# Editing a helical minibinder against an ABM domain protein

How do you cover a surface where acidic, basic and oily side chains lie close together? Burying a charge without a partner is costly, while leaving nonpolar groups exposed wastes an opportunity. That is the problem posed by this ABM domain-containing protein from Gammaproteobacteria. Every structure and outcome here is a computer prediction, with no binding measured.

Target sequence: MEKSKVSIYTFELNQGVSEEQLICASAQVDALLLRIDGFMYRSLTRIDGGQWQDIMYWNSEAARVRGNRIESSPAFDAFISLIDERTVSFQSNSIVTQVYPQMEVA

Starting binder: EEEEEEDEETLLFRLRIGFQQAESAVEEAEEALENGDEEEAEEILMEIERILEWLIRRMRKIMRRR

Folding the sequences together gives this model.
């Protein structure tokens, strides 16, 4: 049984970048991720102090690693150009349990 | 003066994150092998190979540009 994974990136935006710019660029990255086999879910969230978290769920470790294929795309370049790379941290965790409303179950 | 650049800082950031992701993937592949899940381990290792090849190509790019 494959273990589902979560990727968590925490970051700040470059000076002068607006939230709307990030949201716009993020939508283009969504399209890339949706084509990656094993991609499950993404949330881009705000946290205190001008920080953001980009949280992605994958149905396996292989899928999580496969997600890196988006890095060759201009849409990813555009998204990352808005982010202050010196502030980025990355964490990946195994999902031990998850609960969801009875809406859709794959 | 404009190019697809500041690439240098962006490339270094992407390399740093890529190494972290590869390290995590190696750990998972080891666990899969310990559990006897050879197919899972092989799938993970194939994706690790892709990341490492990508990282090496980008590192060479940086070294050539200085």
């Amino acid at each position: 049984m494959e273990k589902s994974k979560v990727s968590i990136y925490t970051f700040e935006l470059n000076q002068g970048v607006s939230e709307e710019q990030l949201i716009c660029a993020s939508a283009q990255v969504d399209a890339l991720l949706l084509r990656i086999d094993g991609f499950m879910y993404r949330s881009l969230t705000r946290i205190d102090g001008g920080q953001w978290q980009d949280i992605m769920y994958w149905n396996s470790e292989a899928a999580r690693v496969r997600g890196n294929r988006i890095e060759s795309s201009p849409a990813f370049d555009a998204f990352i150009s808005l982010i202050d790379e010196r502030t980025v941290s990355f964490q990946s965790n195994s999902i031990v349990t998850q609960v969801y409303p009875q809406m859709e179950v794959a | 003066e404009e190019e697809e650049e500041e690439d240098e800082e962006t490339l270094l950031f992407r390399l740093r994150i890529g190494f972290q992701q590869a390290e995590s993937a190696v750990e998972e592949a080891e666990e899969a092998l310990e559990n006897g899940d050879e197919e899972e381990a092989e799938e993970i290792l194939m994706e690790i190979e892709r990341i490492l090849e990508w990282l090496i190509r980008r590192m060479r790019k940086i070294m050539r540009r200085r």

The binder has 66 residues and two helices, and initially has no reliable position on the target. Each trial edits the binder and is compared with the reference, meaning the best design so far.

## Trial 1: phenylalanine 13 to asparagine, glutamate 28 to tyrosine, glutamate 43 to tryptophan

These edits are predicted to be harmless but no help. Removing an aromatic ring from the first helix and adding one to each helix still leaves the binder's placement uncertain. The start remains the reference.

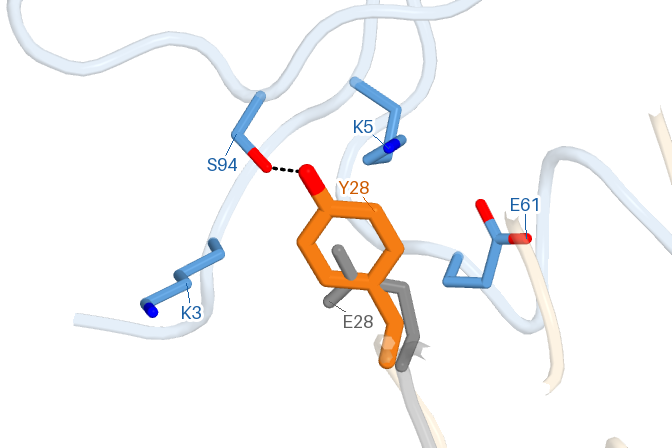
Glutamate 28 to tyrosine near target Lys3, Lys5 and Glu61, with the old side chain gray, the new one orange and target residues blue. Throughout, dashed lines are the polar contacts of just the one model drawn; only those that persist from model to model count as bonds in the text.

## Trial 2: isoleucine 51 to threonine

This edit is computed to be favorable and is carried forward. The binder now settles into a defined position, with Thr51 on its second helix touching and hydrogen bonding to target Asn68. Threonine is both smaller and more polar than isoleucine, and either property could explain the gain.

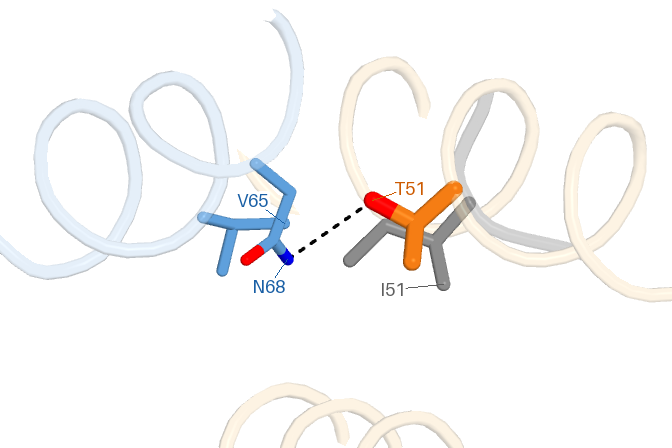
Isoleucine 51 to threonine beside target Val65 and Asn68.

## Trial 3: arginine 14 to alanine, glutamine 21 to phenylalanine, asparagine 35 to methionine, isoleucine 44 to arginine

The variant scores far below the reference and has no dependable placement. In the reference, Arg14 rests on target Glu85, Gln21 hydrogen bonds to target Tyr9 and Asn68, and Ile44 lies against target Glu61 and Ala62. Phenylalanine cannot make those side-chain hydrogen bonds, but any of these changes could be responsible.

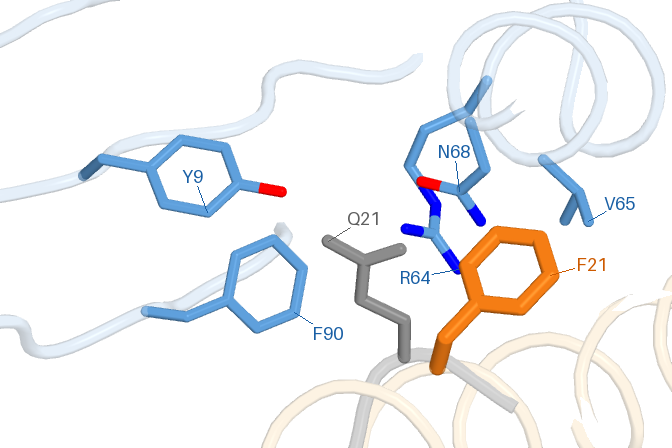
Glutamine 21 to phenylalanine, overlaid on the earlier pose, with target Tyr9, Arg64, Asn68 and Phe90.

## Trial 4: arginine 14 to lysine, glutamate 28 to histidine, aspartate 37 to serine, glutamate 43 to lysine

The combination is predicted to be harmful. Lys14 moves from target Glu85 to a salt bridge with target Asp77, and Lys43 pairs with target Glu2. However, the binder gives up the salt bridges from Glu28 to target Lys5 and from Glu43 to target Arg66, plus Thr51's hydrogen bond. Those losses may outweigh the gains.

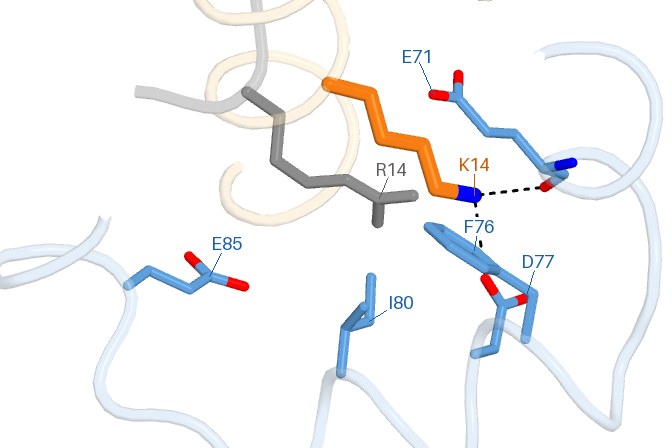
Arginine 14 to lysine among target Glu71, Phe76, Asp77, Ile80 and Glu85.

## Trial 5: alanine 25 to histidine, asparagine 35 to lysine, tryptophan 54 to tyrosine

This set is computed to be strongly unfavorable, leaving the binder without a clear position. Ala25 sits close enough to target Glu61 for a backbone hydrogen bond, so histidine may crowd that spot. Replacing Trp54, which lies on target Glu71 and Ser72, could also contribute.

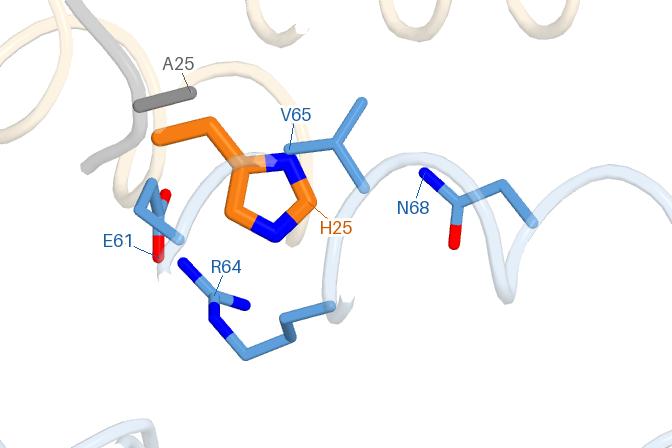
Alanine 25 to histidine near target Glu61, Arg64, Val65 and Asn68.

## Trial 6: arginine 14 to asparagine

On its own, this edit scores far below the reference. The model can no longer place the binder reliably. Arg14 reaches target Glu85 in an acidic neighborhood, and short, neutral asparagine probably lacks the length or charge needed there.

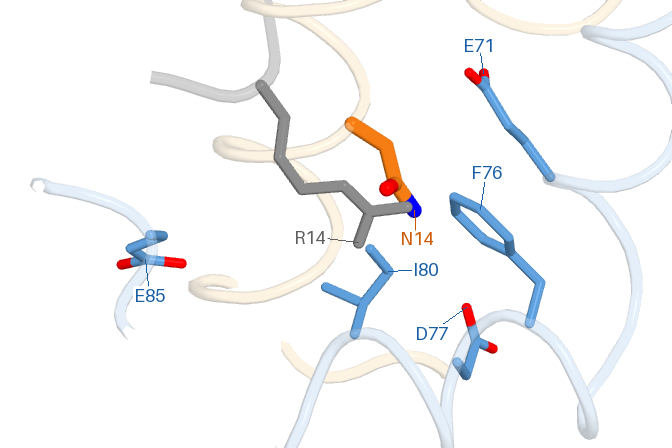
Arginine 14 to asparagine with target Glu71, Asp77 and Glu85.

## Trial 7: glutamine 21 to asparagine, tryptophan 54 to arginine, arginine 58 to lysine

Together these are predicted to be helpful, and all enter the reference. Asn21 keeps glutamine's hydrogen bonds and adds a side-chain bond to target Arg64. Where tryptophan only lay against the surface, Arg54 forms a salt bridge with target Glu71 and hydrogen bonds to the backbone of target Asn68. Lys58 just brushes that glutamate. Better polar pairing is a plausible explanation.

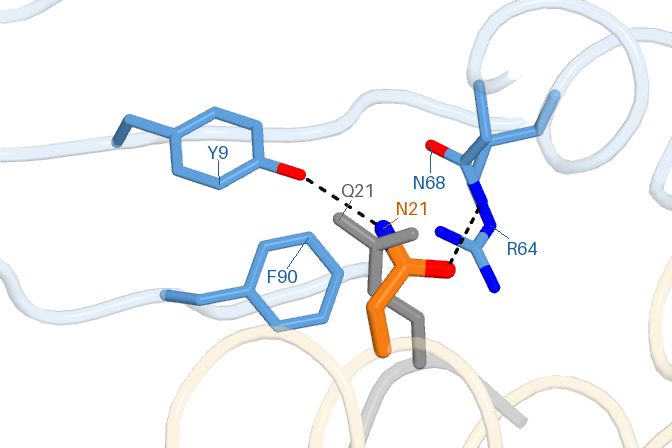
Glutamine 21 to asparagine among target Tyr9, Arg64, Asn68 and Phe90.

## Trial 8: aspartate 37 to serine, arginine 54 to tyrosine

The pair scores below the reference. Tyr54 touches target Glu71 and Ser72 and bonds to the glutamate's backbone, but cannot replace arginine's salt bridge. That seems the likelier cause, since binder loop residue 37 hardly meets the target in either form.

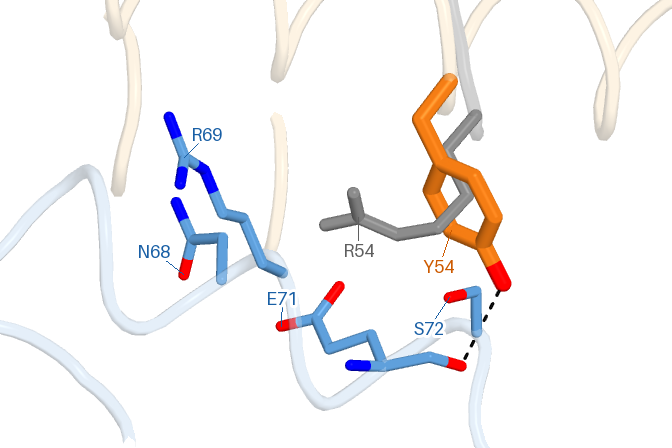
Arginine 54 to tyrosine beside target Asn68, Glu71 and Ser72.

## Trial 9: arginine 14 to histidine, asparagine 21 to tyrosine, aspartate 37 to leucine, threonine 51 to glutamine

These edits are predicted to be very harmful, and no reliable complex emerges. Histidine is a poor substitute in Arg14's salt bridge with target Glu85. Both Asn21 and Thr51, which bond to target Asn68, also become larger and may no longer fit. The effects cannot be separated.

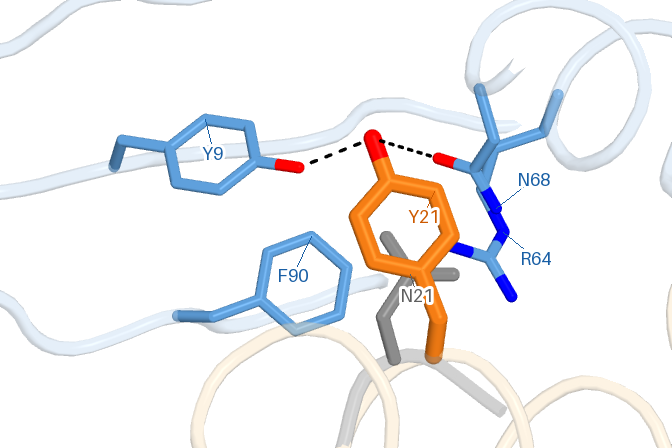
Asparagine 21 to tyrosine near target Tyr9, Arg64, Asn68 and Phe90.

## Trial 10: glutamate 6 to tyrosine, glutamate 43 to lysine, arginine 54 to histidine

The result is computed to be unfavorable. His54 sits much as tyrosine does, without the salt bridge to target Glu71, and reversing the charge at binder position 43 removes the bridge to target Arg66. A new pairing of Lys58 with target Asp77 apparently fails to compensate. Tyr6 makes no lasting contact.

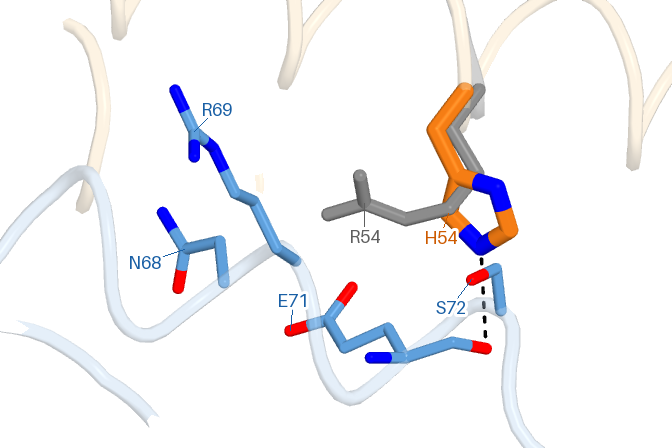
Arginine 54 to histidine beside target Asn68, Glu71 and Ser72.

## Trial 11: phenylalanine 13 to methionine, glutamate 43 to aspartate, isoleucine 44 to phenylalanine

This variant falls to a score far below the reference, with its placement uncertain. It removes the Phe13 ring from target Glu85 and Arg86, shortens the acid that reaches target Arg66, and adds bulk against target Glu61 and Ala62. Conserving chemical class evidently does not guarantee a fit.

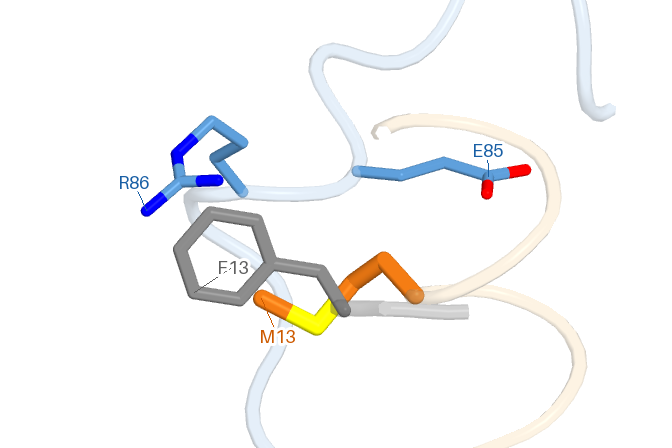
Phenylalanine 13 to methionine next to target Glu85 and Arg86.

## Trial 12: aspartate 7 to serine, arginine 14 to lysine, serine 24 to lysine

The trio is computed to be strongly favorable and becomes the reference. Lys14 leaves target Glu85 to form a salt bridge with target Asp77, bond to the backbone of target Glu71 and lie on target Phe76. Its charged tip and nonpolar stem suit that mixed patch. Lys24 rests on target Ser92, which serine only grazed, while Ser7 stays clear.

Lys14 finds the same patch in trial 4, so the accompanying edits probably explain the different outcomes.

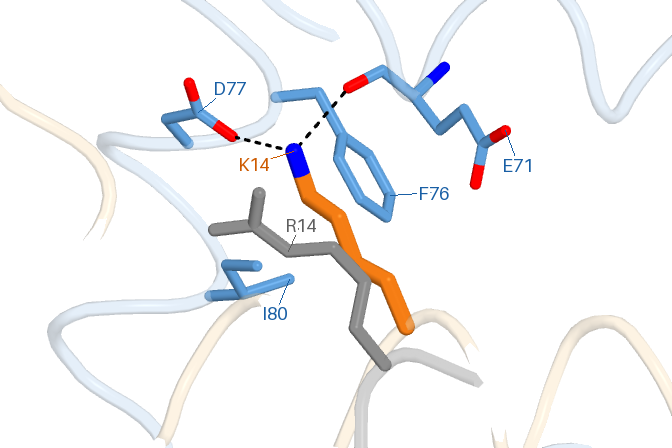
Arginine 14 to lysine with target Glu71, Phe76, Asp77 and Ile80, the old binder overlaid on the new pose.

## Trial 13: glutamine 20 to phenylalanine

This single edit is predicted to be very harmful. Phe20 does pack against target Phe90, which glutamine only skims. On the binder's other helix, though, Glu47 loses its contact with target Ala62 and its salt bridge to target Arg66. The ring may shift the whole binder, buying a local contact at a distant cost.

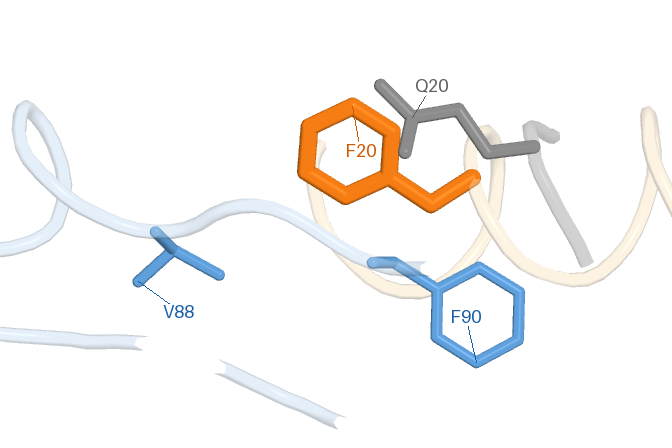
Glutamine 20 to phenylalanine beside target Val88 and Phe90.

## Trial 14: leucine 12 to histidine, arginine 50 to glutamate

The pair scores above the reference and is kept. Arg50 sits near the like charge of target Arg69, so switching to glutamate probably relieves repulsion, even though Glu50 makes only light contact here. Binder position 12 stays off the target with either residue.

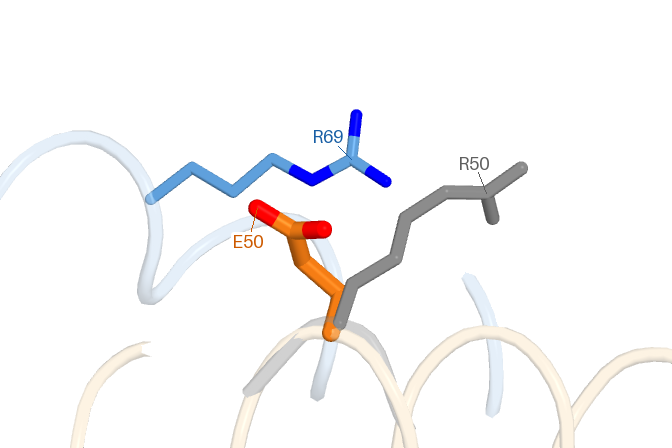
Arginine 50 to glutamate facing target Arg69.

## Trial 15: glutamate 6 to glutamine, glutamate 31 to lysine, isoleucine 48 to valine, threonine 51 to valine

This set is predicted to be helpful and is carried forward. Gln6 removes a negative charge near target Asp77. Val51 packs against target Asn68, whereas Thr51 by now only grazes target Val65, suggesting that compact size matters more than the hydroxyl. Val48, like isoleucine, just skims that target valine. The gain comes despite losing Glu31's salt bridge to target Lys3, and no single edit can claim it.

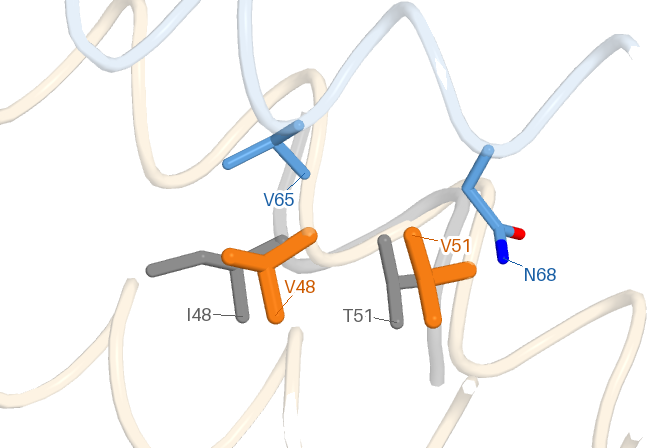
Threonine 51 to valine and isoleucine 48 to valine near target Val65 and Asn68.

## Trial 16: phenylalanine 13 to leucine, lysine 14 to arginine, glycine 18 to aspartate

These changes are computed to be strongly unfavorable. Leu13 loses the ring's contacts with target Ile80, Ile83 and Val88. Arg14 still pairs with target Asp77 but turns toward target Glu85, abandoning target Phe76 and the backbone of target Glu71. Asp18 also puts a negative charge beside target Glu71. Each could contribute.

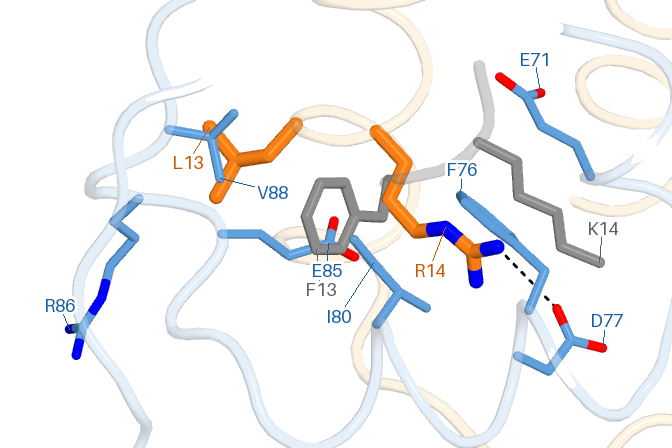
Lysine 14 to arginine and phenylalanine 13 to leucine among target Phe76, Asp77, Ile80, Glu85 and Val88.

## Trial 17: arginine 16 to lysine

The edit is predicted to be harmless, with no gain, so Arg16 stays. Lysine still touches target Glu85 and bonds to its backbone, but loses the salt bridge and the bond to the backbone of target Val88. Those extra interactions seem dispensable.

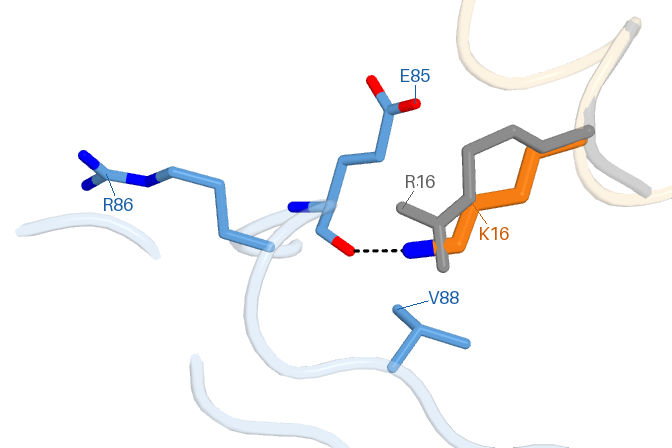
Arginine 16 to lysine beside target Glu85, Arg86 and Val88.

## The resulting design and what this target wants

The overall best design is the one from trial 15. It scores far above the start and has a confidently predicted interface.

Final binder: EEEEEQSEETLHFKLRIGFQNAEKAVEEAEKALENGDEEEAEEILMEVEEVLERLIRKMRKIMRRR

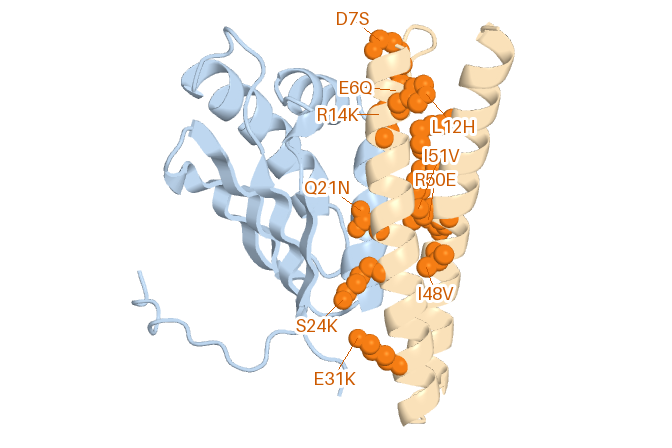
The final complex, with the target pale blue, the binder pale orange and side chains that differ from the start as orange spheres.

On the binder's first helix, the predictions favor a long, positive side chain at 14, preferably lysine reaching target Asp77 across Phe76. They also favor Phe13 against target Ile80, Ile83 and Val88, and a small amide at 21 bonding to target Tyr9 and Arg64. Lys24 and Glu28 extend the interface to target Ser92 and Lys5, while position 16 accepts either arginine or lysine.

On the second helix, they favor a compact residue at 51 against target Asn68, Ile44 against target Glu61 and Ala62, and matched charges. In the final model, Glu47 and Glu50 pair with the target's Arg66 and Arg69 patch, and Arg54 and Lys58 pair with target Glu71.

The clearest things to avoid are asparagine at binder position 14 and phenylalanine at 20, each tested alone. Grouped edits also caution, less firmly, against rings at 21, 25, 44 and 54, lysine at 43 and an acid at 18. Overall, the predictions favor close fit and complementary charge over added bulk.